Side-chain recognition between a nanobody and a Bacilli aminopeptidase

The target was an aminopeptidase from Bacilli, possibly a single domain of the enzyme: MTSTKKNESISEAALIKYANLAVQIGVNVQKNQLVIVHSDLEHAEFARFVQKAAYKAGASNVVMDWTDEETTKQQLVYATVETIAEFPEWKILRHKAWINQGAAFIRIISETPGIYNTVPSNRMSLLQKTPRKYLNFYYEKTRSYEIRWNLVVVPSFTWATTLFPTFNKEEAVSKLWGMILKGARADGEHPFNDCKFMIKTWKLGKIF

The starting design was a nanobody (VHH): EVQLVESGGGLVQAGGSLRLSCVASGIDIDGRSMAWYRQPPGNERDWVATIFYLLLLYADSVKGRFTVSRDNAKNTLYLQMNSLEPEDTATYYCWDFKLGIWGQGTLVTVSS

The two are predicted to dock like this:
Amino acid sequence: MTSTKKNESISEAALIKYANLAVQIGVNVQKNQLVIVHSDLEHAEFARFVQKAAYKAGASNVVMDWTDEETTKQQLVYATVETIAEFPEWKILRHKAWINQGAAFIRIISETPGIYNTVPSNRMSLLQKTPRKYLNFYYEKTRSYEIRWNLVVVPSFTWATTLFPTFNKEEAVSKLWGMILKGARADGEHPFNDCKFMIKTWKLGKIF
Amino acid sequence: EVQLVESGGGLVQAGGSLRLSCVASGIDIDGRSMAWYRQPPGNERDWVATIFYLLLLYADSVKGRFTVSRDNAKNTLYLQMNSLEPEDTATYYCWDFKLGIWGQGTLVTVSS
Repeated sequence: MTSTKKNESISEAALIKYANLAVQIGVNVQKNQLVIVHSDLEHAEFARFVQKAAYKAGASNVVMDWTDEETTKQQLVYATVETIAEFPEWKILRHKAWINQGAAFIRIISETPGIYNTVPSNRMSLLQKTPRKYLNFYYEKTRSYEIRWNLVVVPSFTWATTLFPTFNKEEAVSKLWGMILKGARADGEHPFNDCKFMIKTWKLGKIF
Repeated sequence: EVQLVESGGGLVQAGGSLRLSCVASGIDIDGRSMAWYRQPPGNERDWVATIFYLLLLYADSVKGRFTVSRDNAKNTLYLQMNSLEPEDTATYYCWDFKLGIWGQGTLVTVSS
């Protein structure tokens, strides 16, 4: 028996709905607005749905800012502490430029359990602290809602199988998708109405 | 030297409530995916709840009864457990996904 297709555990229609929620409700993209999409390479297919949704909503441009946790791990293991603690000026300047252009920010996030389990704690601390030190001006604006931003959670195989170890991989990913979409109010018949309520609730609860 | 230290367990009557705490040191919990697991006597660890920014995920067995939260200023993860049942008896563990680190656990015993 040939292997069955394993591209997605949820429908393309549901992915499109989720991408539209991130764009239209999460950051409320405006006509001619610059949009920045941060995504790990593992999630590139969903990130492209988000890009398409942003252009359809009238974005003037959509800048894809890619990361790769596997290459981050290699830097944490093999680079010097000095290199890990660096934050190049061009990264600071691009954030300032994006903010000055009135950009909206969409960050696609997931978990990769255990990926940093062999990394020394001082190096992990530097990875966490360095962007906070040099991009504080950006993070202050996100906390004050002076810029439009949204975090969009997607599953990974490793995350799903860690949560549901007795499920096969496809069942685990499907279950995690269902939980994520339900938590984002994206699985209902009228997700925009549900999402508007959830975004308001998030603002009221953001004191956390 | 990242450490996770759980506390707040104890003996409680069925229908009662407890709040568990997990204090982290050596890492800032803000923005991290963290979870509560539990290990019933003689069984494997089961996932209970996950917190990742504002996204809260719960196992079906605890949904509606348990609430996960965190206080970034205190670097502490919480699990509020309401309407406790004897089946909730377990050692509860705090977990950081990316580091793969467990706390020492705190025992919760629910009597009928």

Residues are numbered sequentially along each chain, not by an antibody scheme. All structures and outcomes described here were computed rather than measured.

The nanobody sat with CDR1 against the target helix bearing M124, Q128 and R132. CDR2 covered a hydrophobic surface that included target strand residues I109, L151 and V153 and helical M179. CDR3 ran along the target loop from E111 to Y116, forming backbone hydrogen bonds, while framework W47 rested on target L163. Each step mutated the parent, meaning the best design so far, and was compared with it.

Step 1. D28→I + L54→A. In CDR1, D28 had a salt bridge to target R132 and a backbone hydrogen bond to Q128; in CDR2, L54 lay against target W202. Computed binding went up, and this design became the parent. I28 kept the hydrogen bond and packed on target K129, while A54 had no stable partner. Nonpolar contact with the lysine's hydrocarbon stem may have repaid the lost salt bridge, but neither mutation was tested alone.

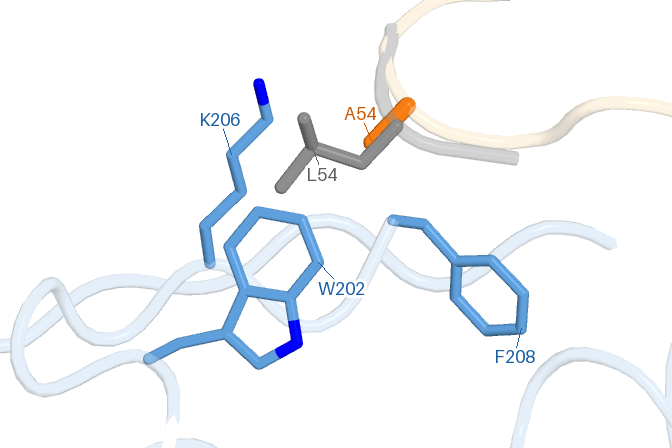
L54→A near target W202, K206 and F208, with the old side chain gray, the new one orange and target residues blue. Throughout, dashed lines are the polar contacts of just the one model drawn; the discussion ignores those that don't recur across predictions.

Step 2. L55→E + L57→W. These CDR2 leucines touched the target at V153 and I180, and at M179, respectively. The pair was strongly disfavored by the calculation. W57 reached target M179 and I180, but E55 made no lasting contact. A carboxylate is costly to bury among hydrocarbons, which probably contributed, although the tryptophan's bulk could also have mattered.

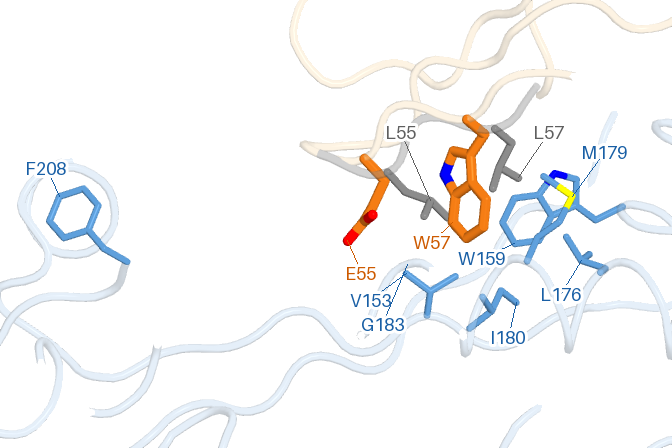
L55→E and L57→W among target V153, W159, M179 and I180.

Step 3. S33→A + K98→R. S33 in CDR1 rested on target E111. K98 in CDR3 formed salt bridges with target E69 and E111 and backbone hydrogen bonds along G114 to N117. The mutations were predicted to boost binding and were carried forward. A33 gained a backbone hydrogen bond to target E111, and R98 kept the E111 bridge and reached M124. Arginine's broad guanidinium group may suit this acidic site, though the gain belonged to the pair.

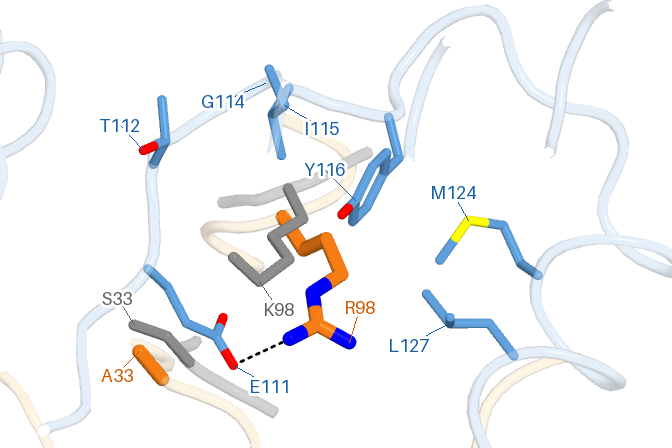
S33→A and K98→R beside target E111, I115, Y116 and M124.

Step 4. R32→W + L55→G. R32 in CDR1 only grazed target E111, whereas L55 was nestled among target V153, I180, G183 and A184. Computed binding fell sharply. The pose shifted, W32 met target M124 and Q128, and G55 lost the leucine's packing. As in step 2, removing this leucine plausibly left a hydrophobic patch unfilled, though a second mutation again clouded the cause.

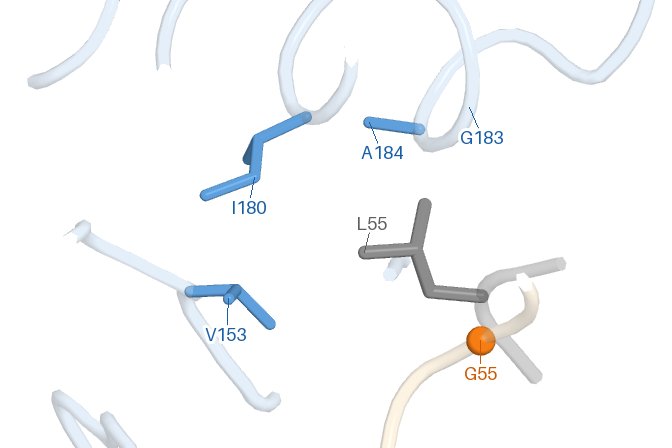
L55→G facing target V153, I180, G183 and A184.

Step 5. F52→I. This CDR2 phenylalanine contacted target I109, S110, E111, V153 and W159. The variant ranked better and took over as parent. I52 retained these partners except E111, while binder I28 and D30 gained contacts with target R132, and binder V2 with S121. A smaller, branched hydrophobe apparently filled the site while letting the rest of the nanobody settle closer.

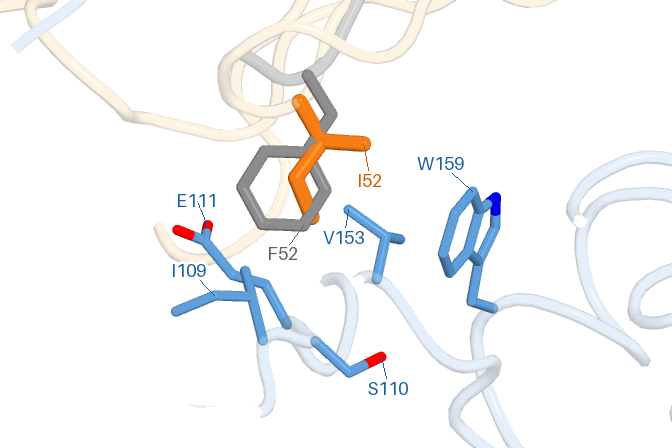
F52→I surrounded by target I109, S110, E111, V153 and W159.

Step 6. G26→Y + T50→N. G26 in CDR1 brushed target S125, and T50 in CDR2 brushed W159. The design ranked far worse. Neither new side chain made more than glancing contact, the pose moved, and binder I28 and D30 lost their backbone hydrogen bonds to the target. Glycine permits backbone angles that other residues resist, so its replacement may have distorted CDR1; a role for N50 could not be excluded.

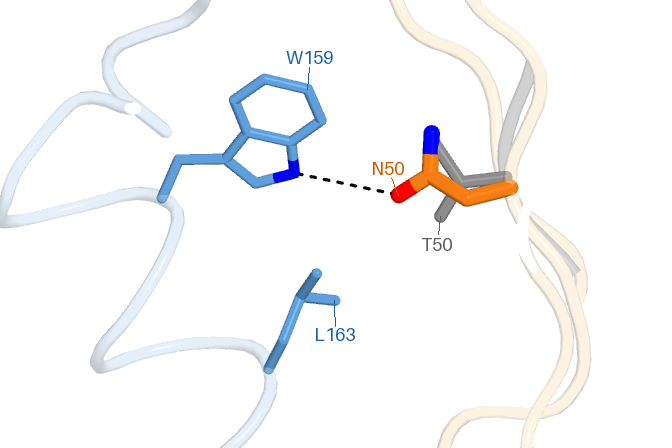
T50→N next to target W159 and L163.

Step 7. L57→I + L99→M. L57 spanned target W159, M179 and I180, and L99 in CDR3 lay on target Y116 and M124. Computed binding went down. M99 preserved its predecessor's contacts, but I57 held only target M179. Isoleucine branches nearer the backbone than leucine, and its different reach was a plausible cause.

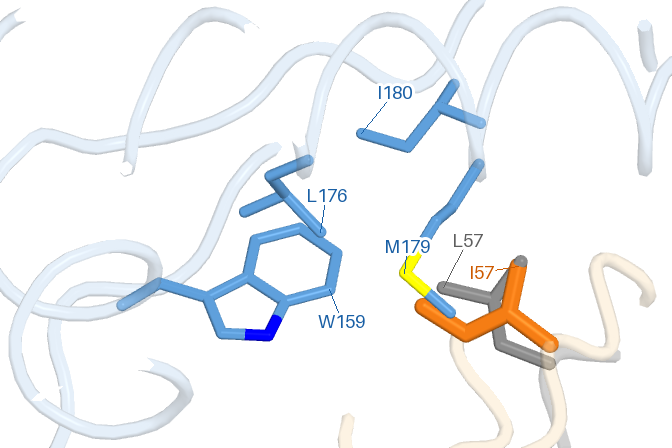
L57→I near target W159, L176, M179 and I180.

Step 8. D30→Q. D30 in CDR1 held target R132 through both a salt bridge and a backbone hydrogen bond. The mutation was predicted to diminish binding. Q30 merely skimmed target Q128 and R132. A neutral amide cannot complement arginine's charge, so this single change suggested that the ion pair was useful.

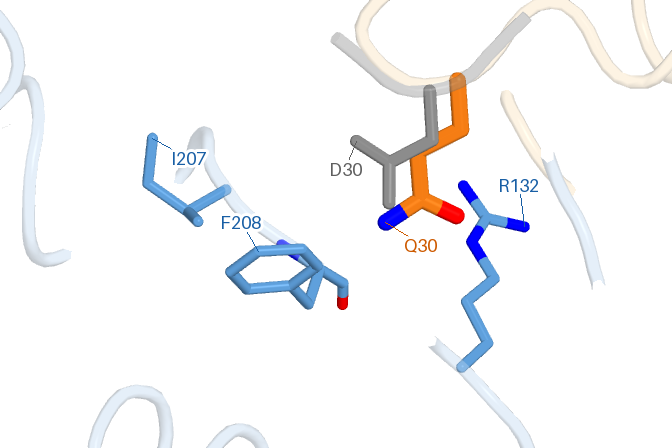
D30→Q with target R132, I207 and F208.

Step 9. G31→H + I52→T. G31 in CDR1 was in marginal contact with target E111, while I52 packed on target I109, S110, V153 and W159. The calculation heavily disfavored the pair. The nanobody could not be placed reliably, leaving no contacts to interpret. Losing the glycine's flexibility or bringing a hydroxyl into a hydrophobic site could each have been responsible.

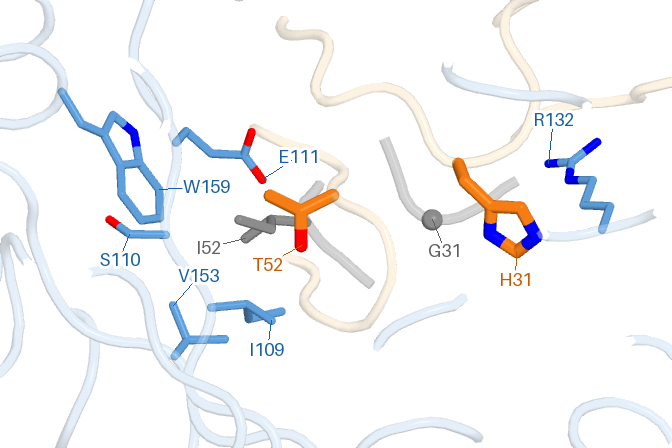
G31→H and I52→T with target I109, E111, R132, V153 and W159.

Step 10. R32→K + A33→Q. R32 lay loosely near target E111, M124 and Q128; A33 packed on E111 and bonded to it through the backbone. Computed binding dropped steeply. K32 settled on target Q128, and Q33 left E111 for W159. Binder I52 and L57 also lost some packing, suggesting that glutamine was too large for a position beside the hydrophobic center.

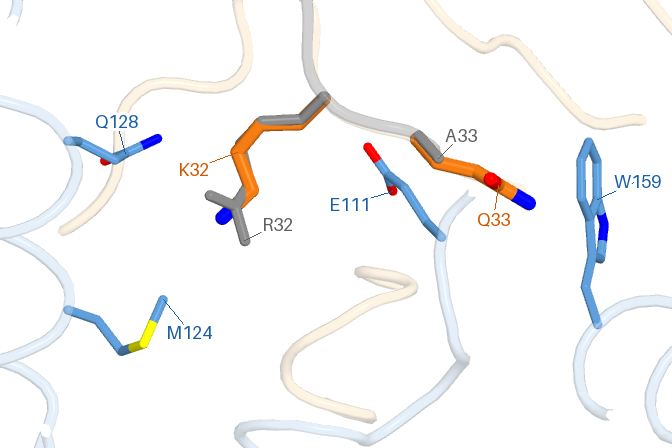
R32→K and A33→Q near target E111, M124, Q128 and W159.

Step 11. G26→Y + I52→Y. G26 had only a faint contact with target S125, and I52 occupied the site lined by target I109, V153 and W159. This combination ranked much worse. Y52 touched the same residues as the original phenylalanine, and Y26 found no consistent partner. The pose shifted and binder I28 lost its hydrogen bond, echoing step 6. That implicated Y26, although renewed aromatic bulk at 52 may have added to the cost.

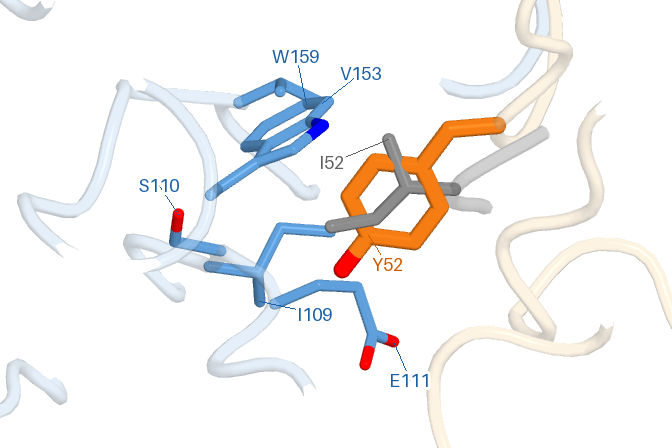
I52→Y amid target I109, S110, E111, V153 and W159.

Step 12. I28→F + D30→T. I28 packed on target K129 and R132 and hydrogen-bonded to Q128, while D30 paired with R132. The mutations were predicted to diminish binding. F28 kept the hydrogen bond and lay on target Q128 and K129, but neither new residue held R132. Together with step 8, this pointed to the missing aspartate and left the phenylalanine's effect uncertain.

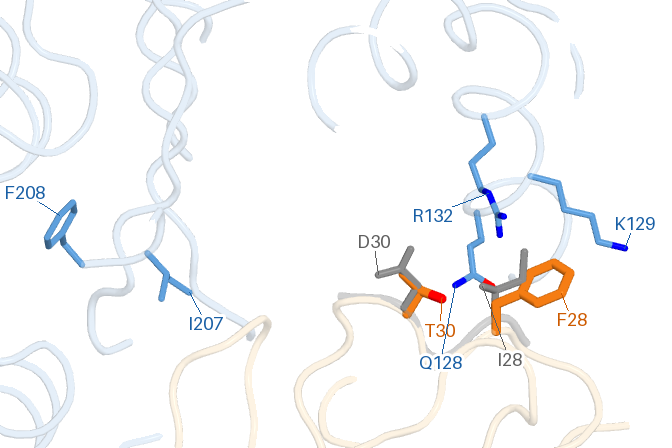
I28→F and D30→T beside target Q128, K129 and R132.

Step 13. Y53→E + L99→V. Y53 in CDR2 covered target I109 and L151, and L99 covered Y116 and M124. Computed binding declined. E53 kept the tyrosine's partners and added target I207, but placed a charge against nonpolar side chains. The shorter V99 hardly reached target Y116 and lost M124. Either mismatch could have accounted for the result.

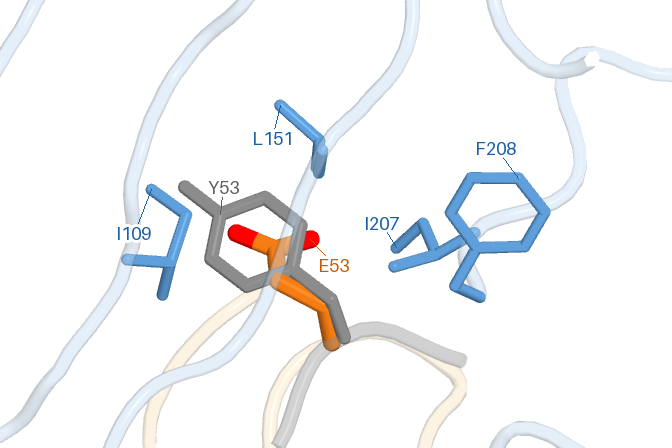
Y53→E against target I109, L151, I207 and F208.

Step 14. G31→L. The glycine had made only a slight approach to target E111. Its replacement was disfavored by the calculation. L31 gained no steady contact, while nearby binder residues I28 and A33 lost interactions with target R132 and E111. The glycine probably served the shape of CDR1, which would also fit step 9.

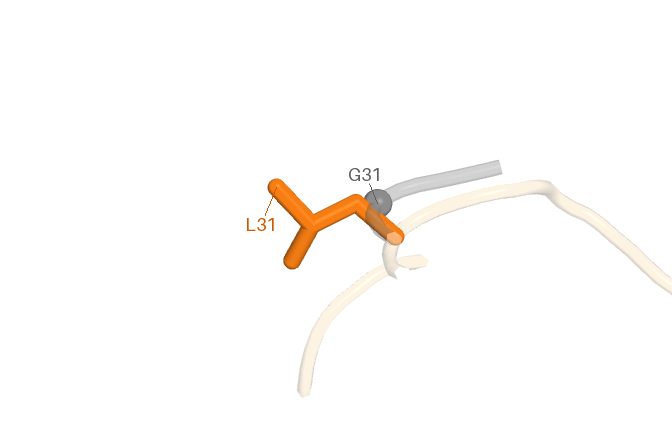
G31→L, with no target residue close enough to be drawn.

Step 15. G26→E. This glycine sat at the interface's edge, just touching target S125. The mutant ranked worse. E26 only grazed target S121, and binder R98 lost its salt bridge to target E69. The local contacts did not explain the decline, but a backbone preference for glycine would fit both this result and the tyrosine variants.

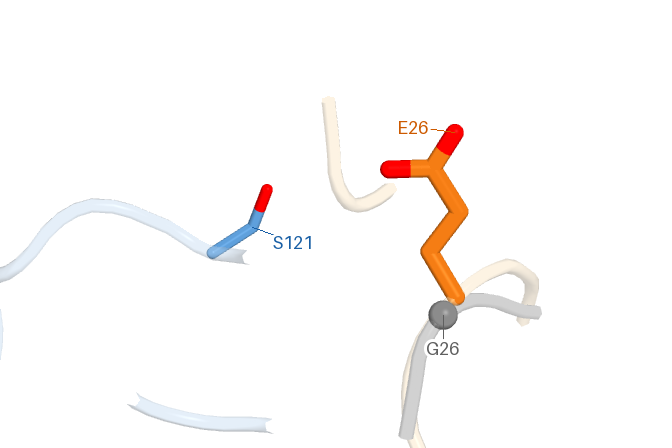
G26→E near target S121.

Step 16. R32→K + R98→S. R32 was loosely engaged with the target, whereas R98 bridged target E69 and E111 and hydrogen-bonded to the backbone of S110, I115 and Y116. Computed binding was essentially unchanged, and the parent was retained. S98 kept the backbone bonds to target I115 and Y116, while K32 formed a salt bridge to E111. The lysine may have compensated for the lost arginine. Its tolerance here also cast more suspicion on Q33 in step 10.

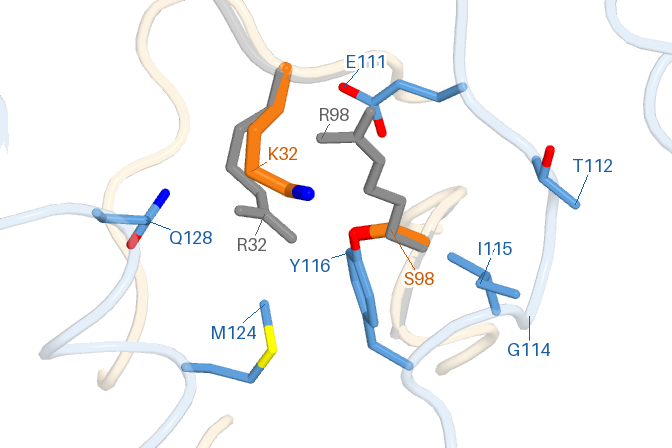
R32→K and R98→S around target E111, I115, Y116 and Q128.

Step 17. Y53→I. The tyrosine lay across target I109 and L151. Computed binding went down. I53 touched only target L151, and neighboring binder I52 lost target S110. Hydrophobicity alone seemed insufficient: the broad ring probably covered this strand surface better than either isoleucine or glutamate.

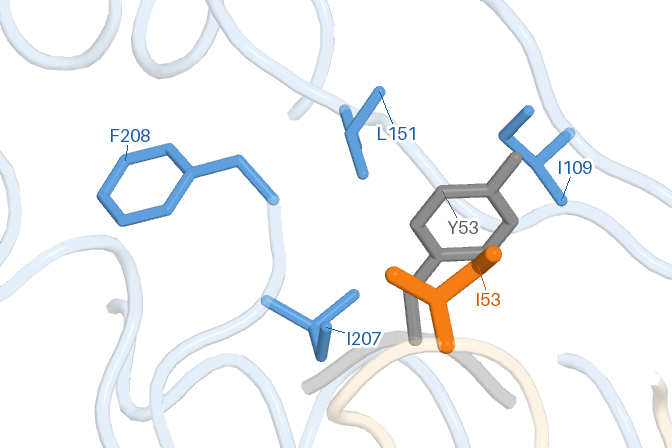
Y53→I facing target I109, L151, I207 and F208.

Step 18. R32→P + I52→T. R32 skirted target E111, M124 and Q128, and I52 contacted I109, S110, V153 and W159. The pair was predicted to diminish binding greatly. T52 retained only target W159, and binder A33 lost its hydrogen bond to E111. Threonine was probably too small and polar for the site, though proline may also have strained CDR1.

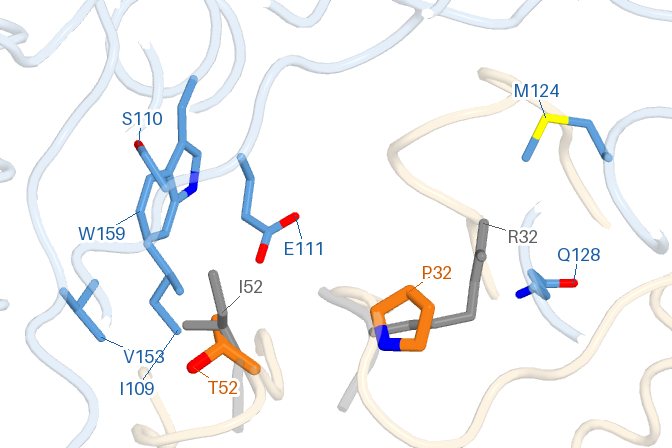
R32→P and I52→T with target I109, E111, Q128, V153 and W159.

The best design was the product of step 5, carrying D28→I + S33→A + F52→I + L54→A + K98→R. It ranked far better than the start, and its interface was predicted with confidence: EVQLVESGGGLVQAGGSLRLSCVASGIIIDGRAMAWYRQPPGNERDWVATIIYALLLYADSVKGRFTVSRDNAKNTLYLQMNSLEPEDTATYYCWDFRLGIWGQGTLVTVSS

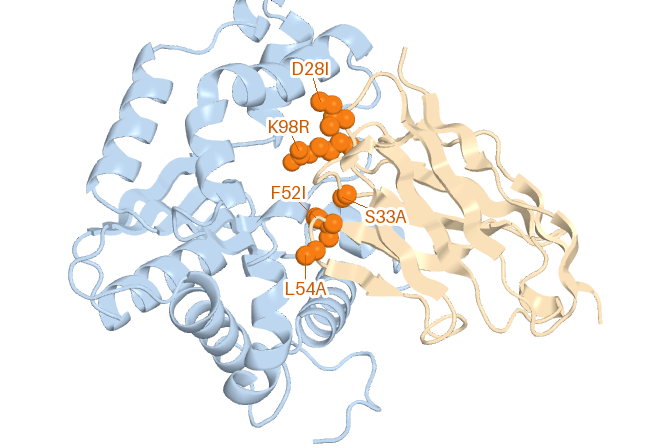
The final complex, with the target pale blue, the binder pale orange and side chains that differ from the start shown as orange spheres.

The predictions favored a closely fitted hydrophobic CDR2. Binder position 52 suited isoleucine against target I109, V153 and W159, and position 53 suited tyrosine across I109 and L151. Leucines at 55 and 57 covered the target surface around M179 and I180, though the evidence for them came from paired mutations.

Along the target's E111 to Y116 loop, the favored arrangement combined backbone hydrogen bonds from binder F97 and R98, a small residue at 33 and leucine at 99. A positive charge near target E111 appeared useful, supplied from binder position 98 or possibly 32. On the neighboring helix, target R132 was best matched by aspartate at binder position 30, with isoleucine at 28 packing alongside.

The calculations disfavored replacing binder glycines 26 and 31, despite their scant contacts, and removing the charge at 30. Designs that put charged, small polar or differently shaped side chains into the hydrophobic contacts of CDR2 generally ranked worse, the exception in shape being the more compact isoleucine at 52.